# Nanobody Binding to the Trilactone Hydrolase IroD

The target is IroD from Enterobacteriaceae: MLAGQSLGGVTALMAARHAPESFGLVLSHSPSMWWTPDNRNRPDHFSAEERSWVSEHVLSAPSPAVRTHLCVGSLEGSTVPQVKQLHEKLRAAGVESHCSVYTGGHDYAWWRGALIDGLRLLPR

The starting nanobody, numbered sequentially along its chain: QVQLQESGGGLVQAGGSLRLSCAASGFTISDYIMGWYRQAPGKEREFVAAIFPFGFPIYADSVKGRFTISRDNAKNTVYLQMNSLKPEDTAVYYCAAAEGGSIPIDVYWGQGTQVTVSS

This is the structural model for those sequences.
């Protein structure tokens, strides 16, 4: 299992994309969907309609070995529809995906609770 | 206080090799996306290579197969091995570190090191 928040949420998705047999369960909380390798994008200038480098890169090699749990706070602007779109595209590509939108923003207290819930998904 | 210090730049013949280093202080690179970027005179800064935590590299198409990014978490250092250098690789090379737990993310930049490839 690999869990991460914000840019760590992007890192978790990338780890599963590149090593699905090692990182078969991903908990990605409020991932920075606006991020690009050139480090030029900012979240408040990124729209729901813009192409996400993160989404495109993750979807370039989908794997049925990966189980993905995405969450995002309702107050996180364009990240909300971007995360929902990634979720829908992952499912369409045959990847097990779950998506939750919680009431709130970029919130460590909620992410801690979601991590605990995610630990229950580990094989015994 | 975050600091990135690049080294290893210089003058090299076309076809030659250089190894750039980026030593980080004030933070631990293990949780950061570390990257190399370059800017030639009169051009915009461009992405060269980045390496994620857990060692997953990505490259610009122009450098794939010639450049290798790596990290040494024990030395808190990131490297760029540049082989088969071309005059078009001449630029100031910058190291950067990206971490996000807040919005906007923090991106830290080094001061740059000059790489000059002569024909």
């Amino acid at each position: 299992m690999l869990a991460g928040q914000s840019l760590g949420g992007v890192t978790a998705l990338m780890a599963a994309r590149h090593a699905p047999e090692s990182f078969g369960l991903v908990l990605s909380h409020s991932p920075s969907m606006w991020w690009t390798p050139d480090n030029r994008n900012r979240p408040d200038h990124f729209s729901a309609e813009e192409r996400s480098w993160v989404s495109e890169h993750v979807l370039s090699a989908p794997s049925p070995a990966v189980r993905t749990h995405l969450c995002v706070g309702s107050l996180e602007g364009s990240t909300v529809p971007q995360v929902k779109q990634l979720h829908e595209k992952l499912r369409a590509a045959g990847v097990e995906s779950h998506c939750s939108v919680y009431t709130g923003g970029h919130d460590y207290a909620w992410w801690r609770g979601a991590l605990i819930d995610g630990l229950r998904l580990l094989p015994r | 206080q975050v600091q990135l210090q690049e080294s290893g730049g210089g003058l090299v013949q076309a076809g030659g090799s250089l190894r750039l280093s980026c030593a980080a202080s004030g933070f631990t690179i293990s949780d950061y996306i570390m990257g190399w970027y370059r800017q030639a005179p009169g051009k915009e800064r461009e992405f060269v290579a980045a390496i994620f935590p857990f060692g997953f590299p990505i490259y610009a198409d122009s450098v794939k197969g010639r450049f290798t990014i790596s990290r040494d978490n024990a030395k808190n250092t990131v490297y760029l091995q540049m082989n088969s250098l071309k005059p078009e690789d001449t630029a100031v090379y910058y190291c950067a570190a990206a971490e996000g737990g807040s919005i906007p993310i923090d991106v830290y930049w080094g001061q740059g090191t000059q790489v000059t490839v002569s024909s």

All structures and binding outcomes here are computed predictions, and none is measured in an experiment.

## The CDR2 and CDR3 loops

Round 1 makes the mutation F52Y in the binder's CDR2, where F52 rests against target T11, M14 and W35. This variant is predicted to bind far more loosely, so the starting sequence remains the working design. No reliable bound arrangement emerges, but a plausible reason is that this largely nonpolar patch has no room or partner for an added hydroxyl.

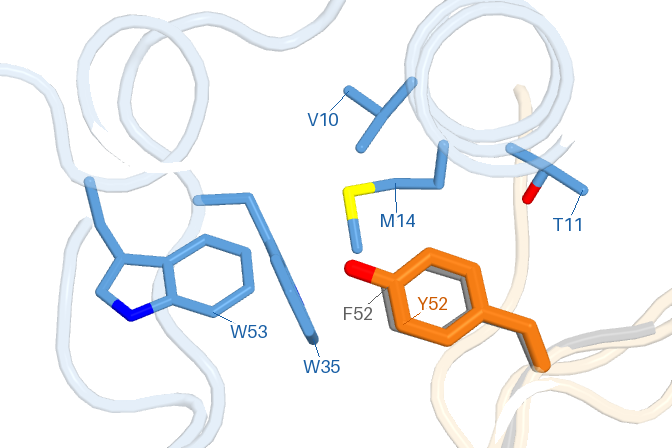
F52Y laid onto the earlier design's pose near target T11, M14 and W35, with the old side chain gray, the new one orange and target residues blue. Each close-up shows one of several predicted models, with close polar atoms joined by dashes; the text counts only contacts that most of the models share.

Round 2 tries S102Y in CDR3, replacing a serine that grazes target S6 and H106. Predicted binding is severely impaired, and serine stays. The variant cannot be placed with confidence; its ring may be too bulky beside these target loops.

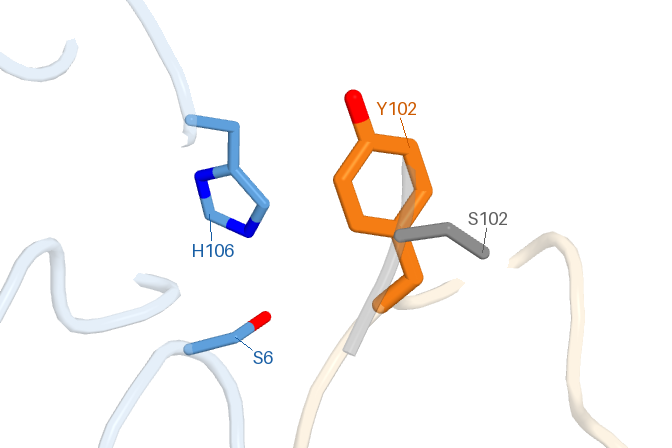
S102Y laid onto the earlier pose, beside target S6 and H106.

Round 3 combines F52E/A98W. Binder F52 lies on target T11, M14 and W35, while A98 in CDR3 only brushes target L7 and N39. The calculations indicate that the pair strongly disfavors complex formation, and it is dropped. There is no dependable structure to inspect. Burying a charge or crowding in a tryptophan could each be responsible.

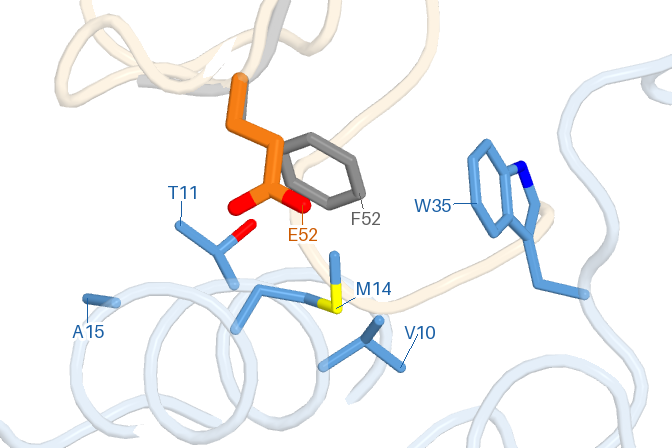
F52E laid onto the earlier pose, among target T11, M14 and W35.

Round 4 introduces A96D at the base of CDR3, where alanine has no consistent target contact. The mutation is expected to lower affinity and is not kept. The bound geometry is uncertain, so contacts do not explain the loss.

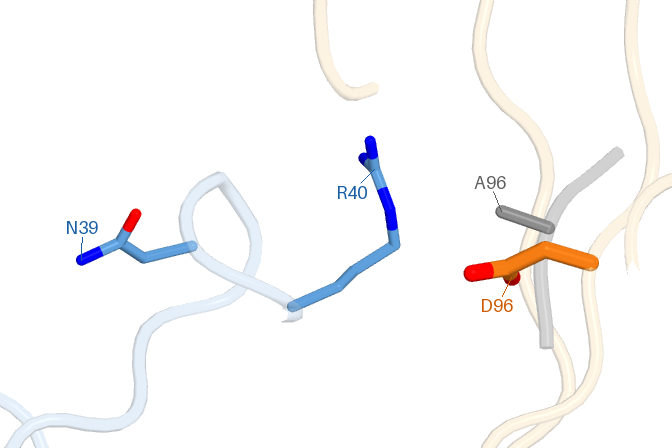
A96D with target N39 and R40.

Round 5 tests P104D, at another CDR3 position without lasting target contact. This nanobody is predicted to bind more tightly and becomes the working design. D104 forms a salt bridge with target R42, although binder I103 loses its packing against target H106. The new charge pair probably outweighs that loss.

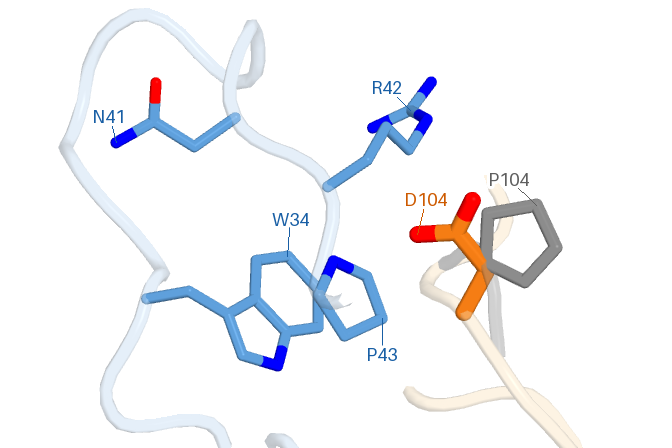
P104D with target W34, R42 and P43.

Round 6 makes A98I, enlarging the alanine that skims target L7 and N39. Modelled binding improves, and the mutation is carried forward. I98 lightly touches those residues and target W35. Packing also shifts elsewhere: binder I105 trades target L7 for W35, and binder F54 and F56 rearrange their contacts. Isoleucine may fill spare space, though such light contacts leave the explanation tentative.

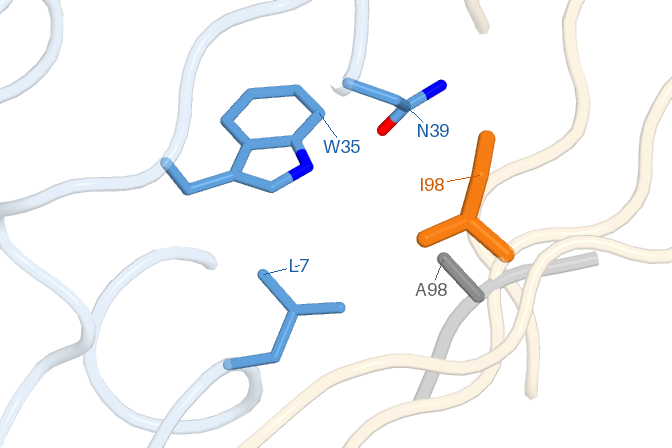
A98I with target L7, W35 and N39.

Round 7 tries I98Y, replacing that isoleucine at the edge of target L7, W35 and N39. Complex formation is computed to be much less favorable, so I98 stays. Tyrosine packs against target W35 and N39, but the binder loses the hydrogen bonds from Y37 to target N39 and from S102 to target H106, along with the D104 salt bridge. The ring seems to make room for itself at its neighbors' expense, showing how closer local contact can accompany a poorer interface.

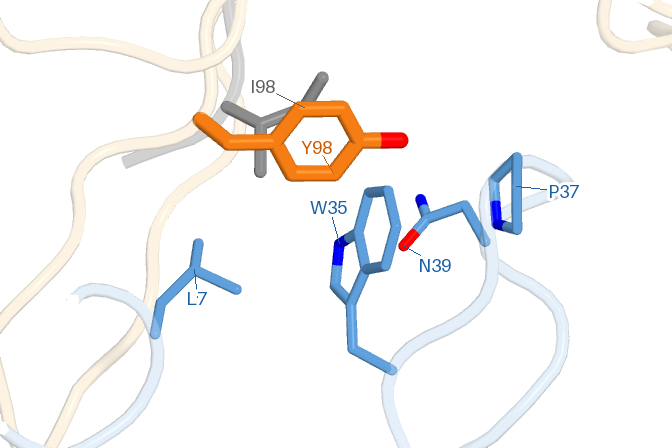
I98Y with target L7, W35, P37 and N39.

Round 8 pairs F52W/P53S in CDR2. Both original residues touch target T11, and F52 also meets target M14 and W35. The pair is expected to lower affinity sharply and is discarded. No trustworthy complex is obtained. An oversized ring, a loop loosened by losing proline, or both could be at fault.

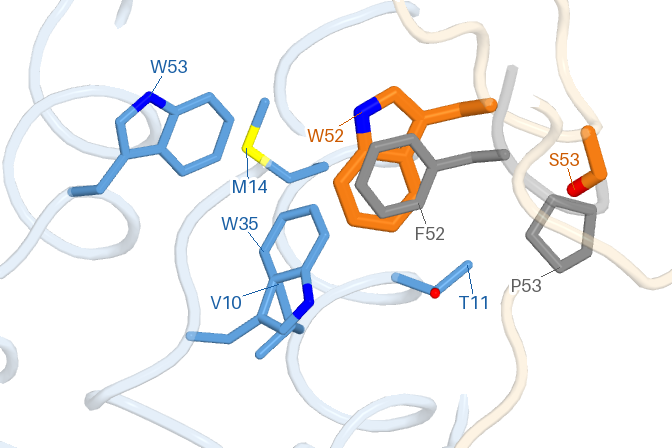
F52W/P53S with target T11, M14 and W35.

Round 9 makes D104F, replacing the aspartate that pairs with target R42 and leans on target P43. The variant is predicted to bind much more loosely, and D104 is retained. Phenylalanine preserves the P43 contact but cannot form the salt bridge. Together with round 5, this suggests that negative charge matters more here than nonpolar surface.

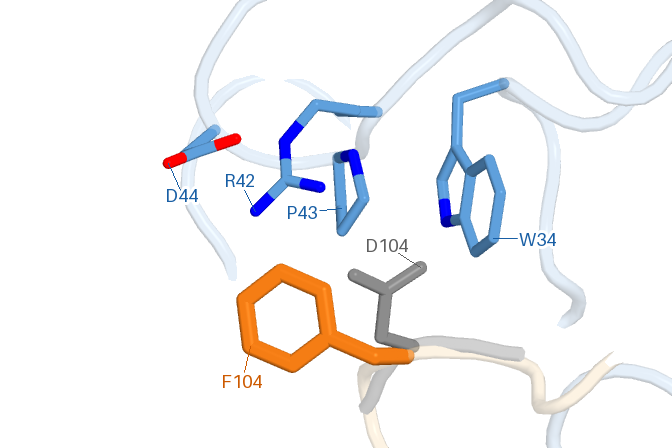
D104F with target W34, R42 and P43.

## The target's helices and adjoining loops

Round 10 introduces I58E in CDR2, where isoleucine sits against target P37 and W53. Predicted binding is impaired, so the working design keeps I58. Glutamate touches target M14 and W53 and hydrogen-bonds to target H18, but no longer packs against P37. The hydrogen bond probably fails to repay the cost of stripping water from a charge in nonpolar surroundings.

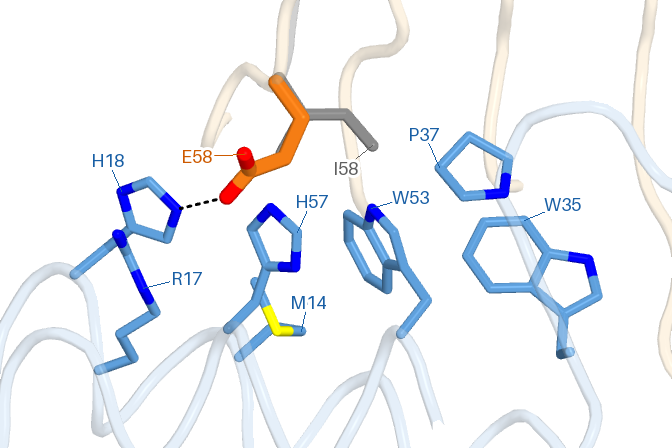
I58E with target M14, H18, P37 and W53.

Round 11 combines F52G/I105V. Binder F52 covers target T11, M14 and W35, and I105 in CDR3 contacts target W34, W35 and N39. The calculations strongly disfavor this complex, and neither mutation is kept. The variant has no reliable placement. Both changes remove nonpolar bulk near target W35, which may leave gaps, but their effects cannot be separated.

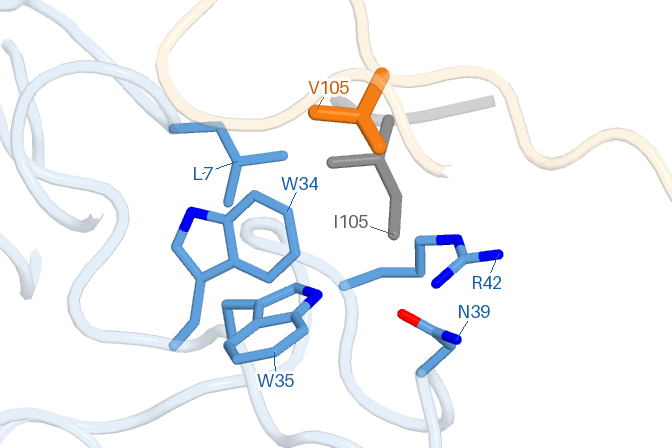
I105V laid onto the earlier pose, near target W34, W35 and N39.

Round 12 tests P53T, changing the CDR2 proline that rests on target T11. Affinity is expected to fall, and proline stays. Threonine makes only glancing contact with T11, while binder F54 gains contact with target A15. Proline's rigid ring may both supply packing and hold the loop in shape.

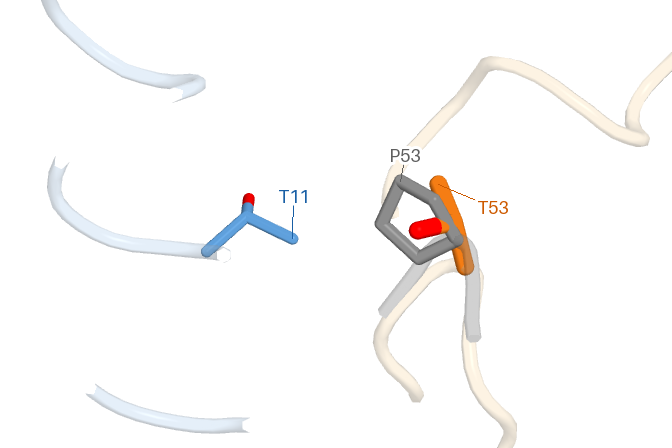
P53T with target T11.

Round 13 makes G101E in CDR3, where glycine scarcely reaches target S6. Tighter binding is predicted, and E101 joins the working design. It forms a backbone hydrogen bond with target Y108, and binder G100 gains a backbone-to-backbone hydrogen bond with target L7. Binder I105 also reaches target R42, while S102 loses its hydrogen bond to target H106. Since no new salt bridge appears, the benefit may come from reseating the loop more than from charge.

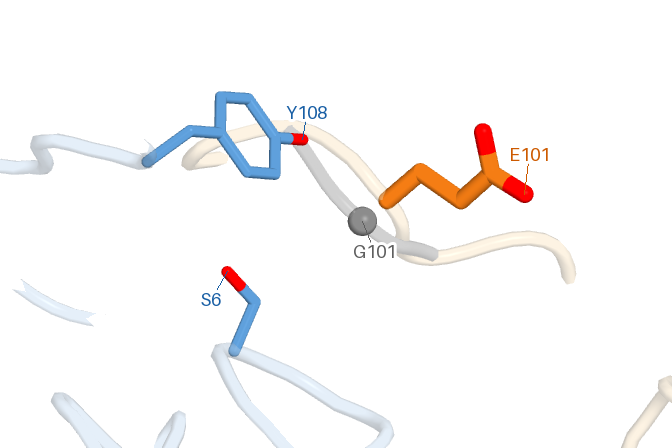
G101E with target S6 and Y108.

## The tip of CDR2

Round 14 tries F54Y, altering a ring that contacts target L2, T11 and F23. Modelled binding is essentially unchanged, so the working design keeps F54. Tyrosine retains L2 and T11 but loses F23. Elsewhere, binder R45 gains a hydrogen bond to target R40, while the contacts from binder I98 to target N39 and from binder E101 to target Y108 disappear. Position 54 apparently accommodates a hydroxyl that position 52 does not.

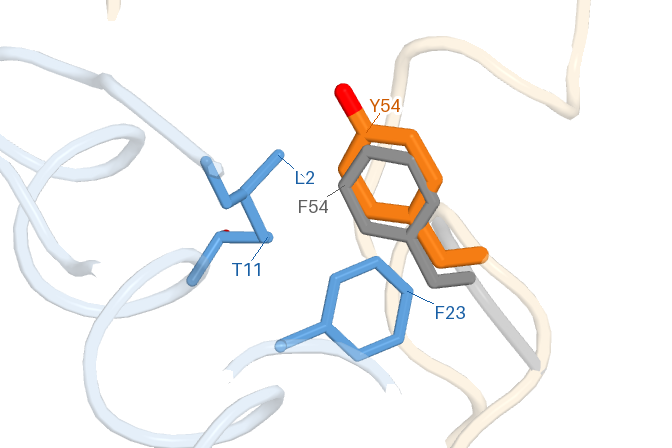
F54Y with target L2, T11 and F23.

Round 15 combines F54Y/F56I. Binder F54 meets target L2, T11 and F23, and F56 lies along a target helix at M14, A15 and H18. The calculations indicate that the pair favors complex formation, and both mutations are adopted. Y54 again contacts target L2 and T11, while I56 keeps the same helix partners. Because F54Y alone is neutral, the gain likely depends on F56I, perhaps in cooperation with Y54. The smaller, branched side chain may fit the helix better, though the contacts do not show why.

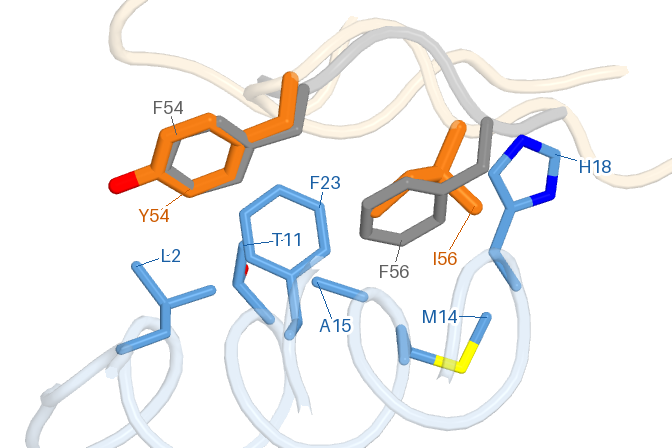
F54Y/F56I with target L2, T11, M14, A15, H18 and F23.

## The whole interface

The best design carries F54Y/F56I/A98I/G101E/P104D and is predicted to bind far better than the start, with a confidently modelled interface.

Its sequence: QVQLQESGGGLVQAGGSLRLSCAASGFTISDYIMGWYRQAPGKEREFVAAIFPYGIPIYADSVKGRFTISRDNAKNTVYLQMNSLKPEDTAVYYCAAIEGESIDIDVYWGQGTQVTVSS

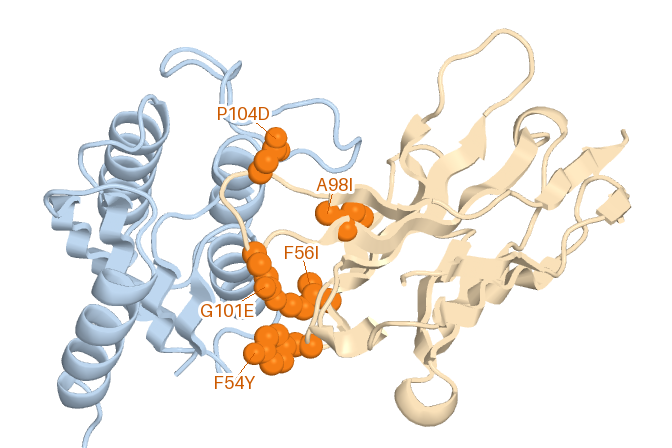
The final complex, with the target pale blue, the binder pale orange and side chains that differ from the start as orange spheres.

The predictions favor a binder that lays a mostly nonpolar CDR2 across the target's helices. That means phenylalanine at 52 against target T11, M14 and W35, proline at 53, and isoleucines at 56 and 58. Position 54 accepts phenylalanine or tyrosine. Every variant lacking F52 is predicted to fare far worse, although only F52Y isolates that position.

In CDR3, the predictions favor a medium-sized nonpolar residue at 98, a small serine at 102, glutamate at 101, and aspartate at 104 to pair with target R42. Binder I105, along with I33 in CDR1, packs against target W35. Framework residues Y37, E44, R45 and F47 engage the target loop from P37 to R40, though no round tests them.

The changes to avoid, by these predictions, are tyrosine at 52, 98 or 102, acidic residues at 58 or 96, and loss of the proline at 53 or the charge at 104.